The target is a PepSY domain-containing protein from unclassified Colwellia.

Target sequence: MKRLNLLTSLSSLKSVALVTLLTVGTISASWAGSNKQELAITKSIIEKSGITAQHTIKQVQQDYNGIIYSYELDDEEGVYYHEVKLIDIEADKKIKLTISIQDGSIVNEEKSRLFSWFSEDDRIVTAKKLAKMDYSMLNAIDAINLDLSSLLTEIEVEDKQGILFFELETISAKGKKDWLVDINNNQLIPVFKK

Starting minibinder sequence: GLEKVRARIRRKVSRGIPNIDGKSLEDIVDFFEDKVKKALEEADEVNEEEVKKIVSSVMKAVGKFIVVYKYKKEREEKKQ

Here is the predicted structure of the unmutated complex.
């Protein structure tokens, strides 16, 4: 919760994203279901800018040492950003990046120590396991063969009973869809619900 | 044929997910049987040893599926 002042930082860095939200927010007031409408508008912005989840993850992978373990298309009061989390074991860093969907600039970067004396987040334990493998989040994205009409909204690495996999969430006109990719063999674990 | 493999898959899934409905069970069995069929078609040599290796690999995938299925079910139930 320490970066609720992201709006203050945004006002000092990029007013274009704020203006876009205000314009879109006005139009969206006539639609049912604010979250779906906001995502549809966000998808249109991403299509125009070309700053996709895939592009962003690729850029972060090129610019940063370490392993990306979490991606989310996340909002701050209706304004959506690419949120990317990575660890750099050699540098003992845990990094969270907030990246503009308009131009791909880093709006916020939070760094903290990876090491914890007493408790370690299960997600960090899993990310350390991922870091020892020759496998990245981009491999998982490729494995689901996403069509152009779908939007990646969330990607997380999971470890359940020693099974390491990526869980991906996409959204399209047909709704939300979950994907599971086994990291050891890069194959889909089937999802039979709906 | 593959009837013994189908029965083995069905037994493993039914034991791992005891309350699974019949339609879902048959969909899962069909999916993993198809994985066995495709792996046999792609094999350079199809002998008894290779068949056992393919079936063993698919049975491991069934085990992984059961674990992840139960995790997703637990997560959905907590949402209520």
């Amino acid at each position: 919760m320490k970066r609720l002042n992201l709006l203050t930082s945004l006002s000092s860095l990029k007013s274009v994203a704020l203006v876009t939200l205000l314009t879109v927010g006005t139009i969206s007031a006539s639609w049912a279901g604010s979250n779906k409408q906001e995502l549809a508008i966000t998808k249109s912005i991403i299509e125009k800018s070309g700053i996709t989840a895939q592009h962003t993850i690729k850029q972060v992978q090129q610019d940063y040492n370490g392993i990306i373990y979490s991606y989310e298309l996340d909002d701050e009061e209706g304004v959506y950003y690419h949120e990317v989390k990575l660890i750099d074991i050699e540098a003992d860093k845990k990094i969270k990046l907030t990246i503009s969907i308009q131009d791909g600039s880093i709006v916020n970067e939070e760094k903290s120590r990876l090491f914890s004396w007493f408790s370690e987040d299960d997600r960090i334990v899993t990310a350390k396991k991922l870091a020892k493998m020759d496998y990245s989040m981009l491999n998982a994205i490729d494995a689901i063969n996403l069509d152009l009409s779908s939007l990646l909204t969330e990607i997380e690495v999971e470890d359940k009973q020693g099974i390491l996999f990526f869980e991906l969430e996409t959204i399209s006109a047909k709704g939300k869809k979950d994907w599971l990719v086994d990291i050891n063999n890069n194959q889909l674990i089937p999802v039979f619900k709906k | 044929g593959l009837e013994k493999v189908r029965a083995r898959i069905r037994r493993k899934v039914s034991r791992g997910i005891p309350n699974i409905d019949g339609k879902s069970l048959e969909d899962i069995v069909d999916f993993f049987e198809d994985k066995v069929k495709k792996a046999l078609e792609e094999a350079d040599e199809v002998n008894e040893e290779e068949v056992k290796k393919i079936v063993s690999s698919v049975m491991k995938a069934v085990g992984k599926f059961i674990v992840v299925y139960k995790y997703k079910k637990e997560r959905e139930e907590k949402k209520q």

Every structure and outcome here reflects a computed view of the interface, and none is a laboratory measurement.

Q: The first variant changes binder Tyr71 to Gln, in helix 3. Is it an improvement over the starting design?

A: No, it is predicted to be a large step backward. Tyr71 rests against the target's Lys160 and Phe165, and with Gln the binder can no longer be placed reliably. A flexible amide is probably a poor substitute for a flat ring against those side chains. Tyr71 stays.

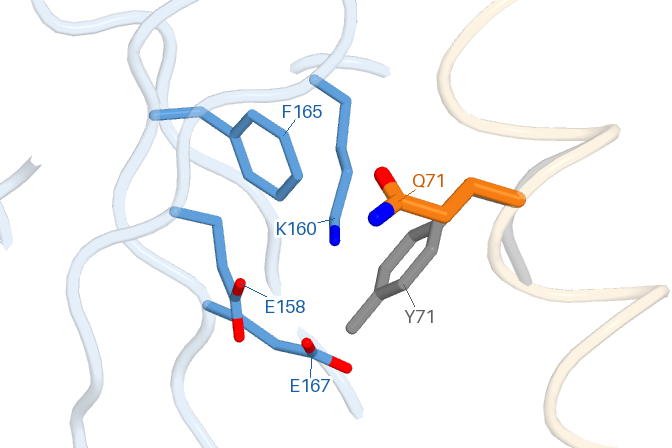
Tyr71 to Gln, overlaid on the earlier pose, with the old side chain gray, the new one orange, and target Glu158, Lys160, Phe165 and Glu167 blue. The close-ups each come from a single predicted structure, whose polar contacts are dashed; the description keeps to bonds found in a majority of the models.

Q: Does changing binder Val29 to Ile, in helix 2, improve recognition of the target?

A: No, predicted recognition is essentially unaffected. Neither residue makes lasting contact with the target, so the extra carbon has no evident partner there. The mutation is not kept.

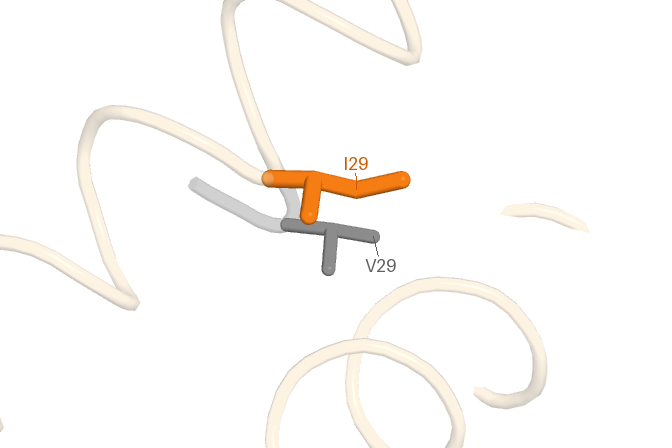
Val29 to Ile, with no target residue near enough to draw.

Q: Suppose we change Lys64 to Trp in the binder's helix 3. What happens to binding?

A: It is expected to weaken sharply. Lys64 lies against target Ile163 and forms a salt bridge with target Asp182, whereas the variant has no well-defined bound position. Trp both removes a charge and adds a bulky ring, and this variant alone cannot tell us which matters. We keep Lys64.

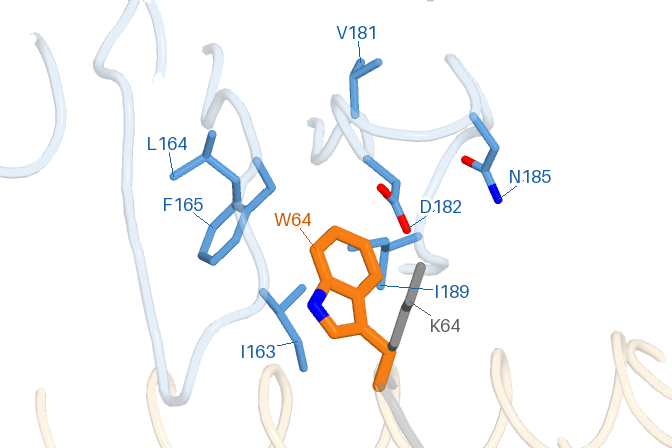
Lys64 to Trp, overlaid on the earlier pose, near target Ile163, Asp182, Asn185 and Ile189.

Q: With Lys72 to Gln and Arg75 to Lys, both in helix 3, how does the binder compare with the best design so far?

A: It is predicted to bind about equally well. Position 72 gives up salt bridges to target Glu167 and Asp178 but now touches target Leu180, while Lys75 preserves the bridge that Arg75 makes to Glu167. The new packing may offset the lost charge, though the two mutations are not separated. Neither is carried forward.

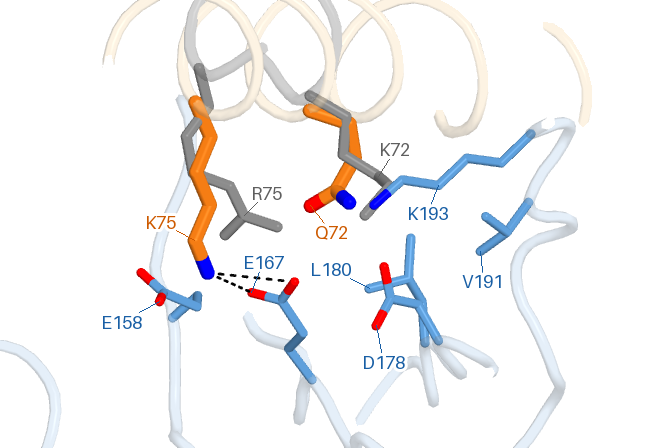
Lys72 to Gln and Arg75 to Lys, near target Glu167, Asp178 and Leu180.

Q: Is binder Val67 to Trp, in helix 3, an improvement over the best design so far?

A: No, the prediction is far worse. Val67 nestles against target Lys160, Gln161 and Ile163, and with Trp no dependable complex emerges. A site that suits a small, branched side chain may have no room for a double ring. Val67 remains.

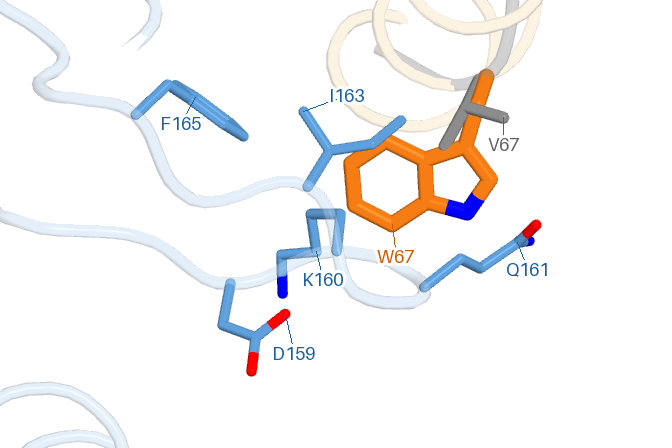
Val67 to Trp, overlaid on the earlier pose, near target Lys160, Gln161 and Ile163.

Q: Does binder Tyr71 to Trp confer better recognition of the target?

A: Yes, modelled recognition improves. Trp71 keeps the contacts with target Lys160 and Phe165 and extends to Glu158 and Glu167. Elsewhere, binder Lys64 now packs against its salt-bridge partner, target Asp182. The broader ring probably helps by covering more of the target's strands, which fits the poor showing of Gln here. This becomes the best design so far.

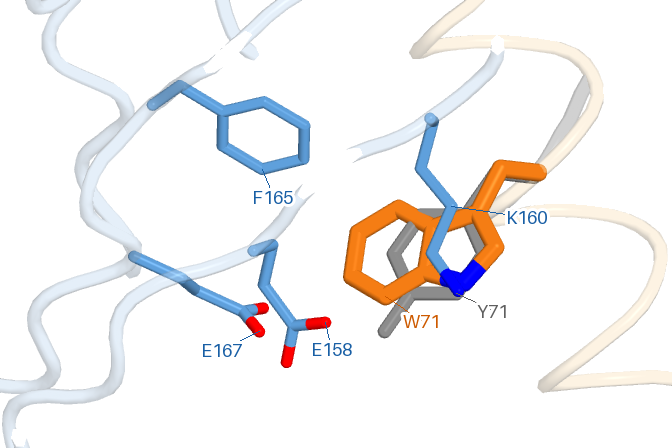
Tyr71 to Trp, with target Glu158, Lys160, Phe165 and Glu167.

Q: Suppose we add Lys72 to Arg to this binder. What happens to its binding?

A: It is predicted to improve. Arg72 retains the salt bridges to target Glu167 and Asp178 and also lies against Leu180 and Val191, although binder Lys64 loses its added packing with target Asp182. Arginine's longer reach and flat charged end seem to let it serve acidic and hydrophobic neighbours at once. Arg72 joins Trp71 in the best design so far.

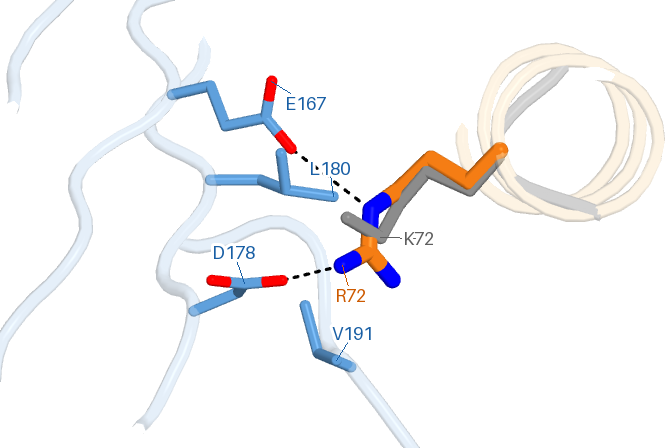
Lys72 to Arg, with the old binder overlaid on the new pose, near target Glu167, Asp178, Leu180 and Val191.

Q: How does a binder carrying Asp27 to Ser, in helix 2, and Arg72 to Ala compare with the best design so far?

A: Its computed binding is much weaker. Asp27 touches target Phe192 and Arg72 supplies salt bridges and packing, but with both replaced the binder's placement becomes uncertain. Cutting Arg down to a methyl group looks like the greater loss, though the pair does not establish that. Both mutations are dropped.

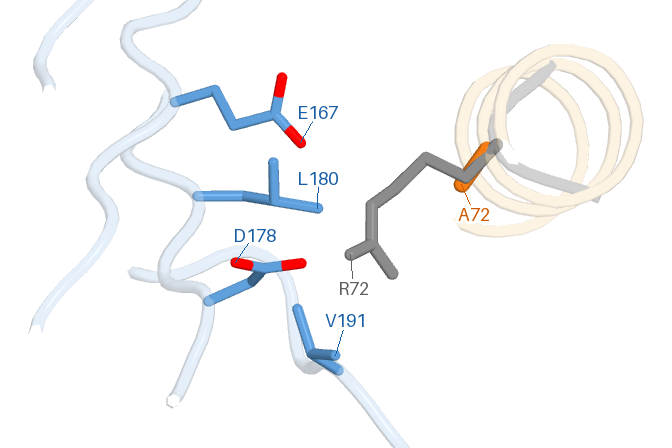
Arg72 to Ala, overlaid on the earlier pose, with target Glu167, Asp178, Leu180 and Val191.

Q: Is binder Asp27 to Glu an improvement over the best design so far?

A: No, it is predicted to be on par. Glu keeps the negative charge and touches target Phe192 just as Asp does, so its added length appears to offer nothing. Asp27 stays.

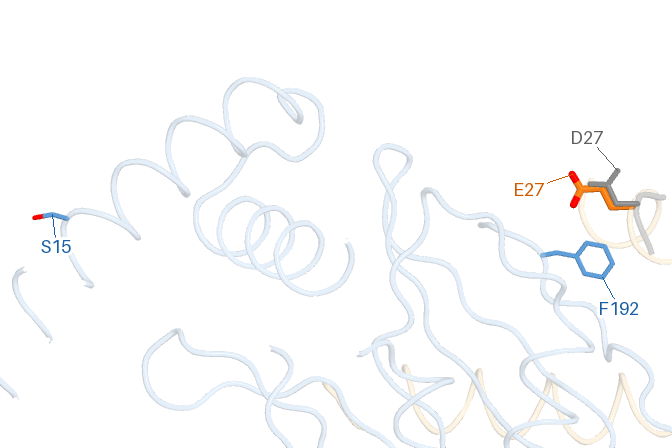
Asp27 to Glu, with target Ser15 and Phe192.

Q: Does binder Arg75 to Glu improve recognition of the target?

A: No, predicted recognition worsens greatly. The salt bridge to target Glu167 disappears, and Glu75 finds no stable partner. Binder Asp27 also loses touch with target Phe192, and binder Arg72 with target Leu180. An acid here is probably repelled by Glu167, whereas the earlier Lys keeps the bridge. We retain Arg75.

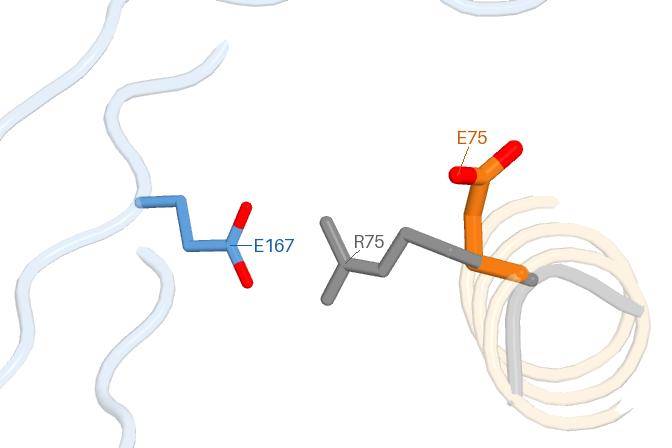
Arg75 to Glu, with target Glu167.

Q: Suppose we change Ala43 to Thr, in a loop of the binder. What happens to binding?

A: Little change is expected. Neither side chain consistently meets the target, so the added hydroxyl and methyl groups presumably contribute nothing to the interface. Ala43 stays.

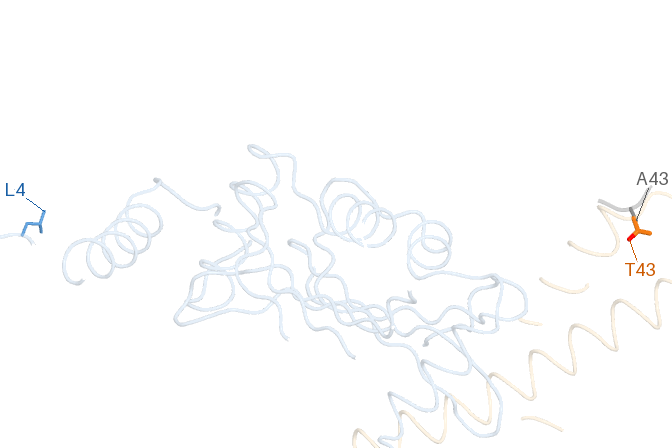
Ala43 to Thr, with target Leu4.

Q: With Phe31 to Tyr and Lys38 to His, both in helix 2, how does the binder compare with the best design so far?

A: It is predicted to bind more tightly. Tyr31 sits against target Pro190 and Phe192, as Phe31 does, and aromatic rings generally pair well with both. Position 38 has no persistent target contact before or after. The contacts therefore do not explain the gain, and neither mutation can take sole credit. Both are carried forward.

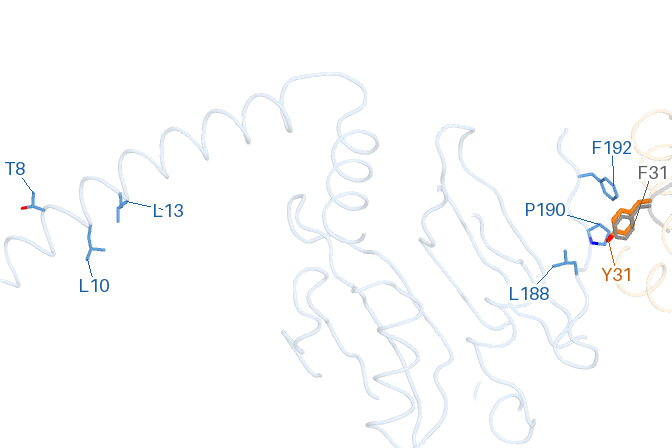
Phe31 to Tyr, with target residues including Leu188, Pro190 and Phe192.

Q: Is a binder with Asp27 to Lys and Lys64 to Ala an improvement over the best design so far?

A: No, the two are roughly level in the prediction. Lys27 still touches target Phe192 despite the reversed charge. Ala64 keeps contact with target Ile163 but cannot bridge to Asp182. Unless the mutations offset each other, that bridge is dispensable, which suggests that bulk is the trouble with Trp64. Neither mutation is kept.

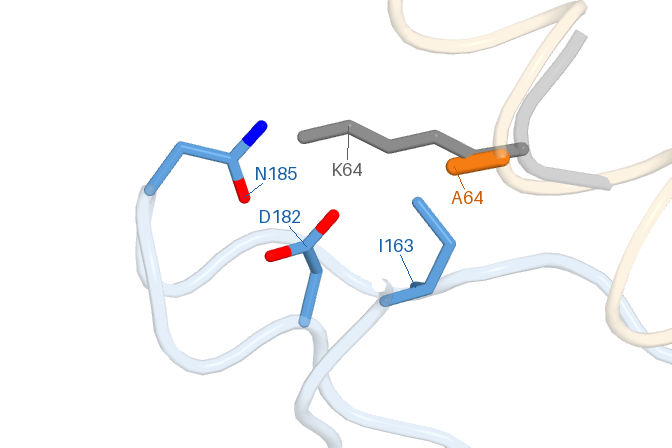
Lys64 to Ala, with target Ile163, Asp182 and Asn185.

Q: Does binder Val67 to Gln confer better recognition of the target?

A: No, modelled recognition is far poorer. Gln67 makes a hydrogen bond to target Gln161 and still touches Ile163, but loses Lys160. Binder Val68 trades target Leu180 for Ile163, and binder Trp71 loses target Glu167. The longer, polar side chain seems to disturb the surrounding packing by more than a hydrogen bond can repay. Val67 remains.

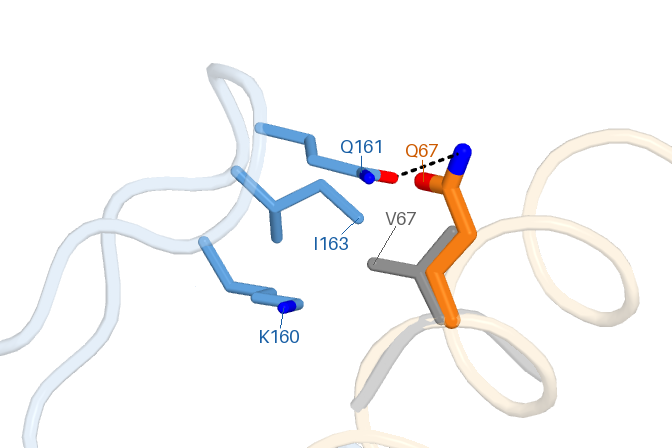
Val67 to Gln, with target Lys160, Gln161 and Ile163.

Q: Suppose we change binder Arg72 to Asn. What happens to binding?

A: It is expected to weaken a great deal. Asn72 only grazes target Val191, losing the salt bridges to Glu167 and Asp178 and the packing against Asp178 and Leu180. Binder Glu76 now sits near the like-charged target Asp178, and binder Trp71 loses target Glu167. Asn probably lacks both the charge and the reach for this site, whereas the longer Gln, in the earlier paired variant, at least reaches Leu180. Arg72 stays.

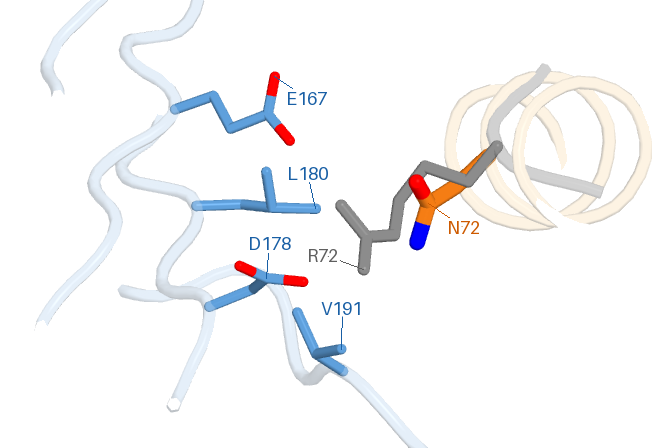
Arg72 to Asn, with target Glu167, Asp178, Leu180 and Val191.

The best design overall carries Phe31 to Tyr, Lys38 to His, Tyr71 to Trp and Lys72 to Arg. It ranks far above the start in predicted binding, and its interface is modelled with confidence.

Final sequence: GLEKVRARIRRKVSRGIPNIDGKSLEDIVDYFEDKVKHALEEADEVNEEEVKKIVSSVMKAVGKFIVVYKWRKEREEKKQ

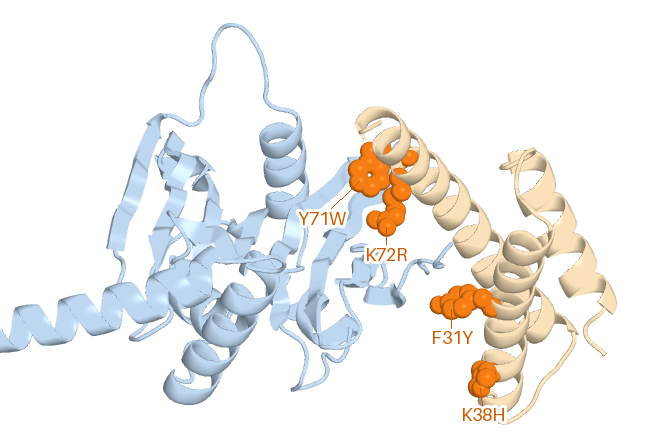
The whole final complex, with the target pale blue, the binder pale orange, and side chains that differ from the start as orange spheres.

So what does this target want from a binder? Along helix 3, the predictions favor a broad aromatic ring at position 71, with Trp covering target Glu158, Lys160, Phe165 and Glu167. They favor compact Val at 67, beside the Val68 that meets target Phe165 and Leu180. They also favor long, positive side chains facing target Glu167 and Asp178: Arg at binder position 72, where it adds hydrophobic contact, and Arg or perhaps Lys at 75.

The target's loop from Ile189 to Phe192 is met by binder Ile28, Tyr31, Phe32 and Phe65, a largely aromatic patch. Of these only position 31 is varied, and Tyr is favored there in company with His38. Binder positions 27, 29 and 43 appear tolerant. The predictions argue against great bulk at 64, a large or long polar side chain at 67, loss of the ring at 71, a short neutral residue at 72, and a negative charge at 75.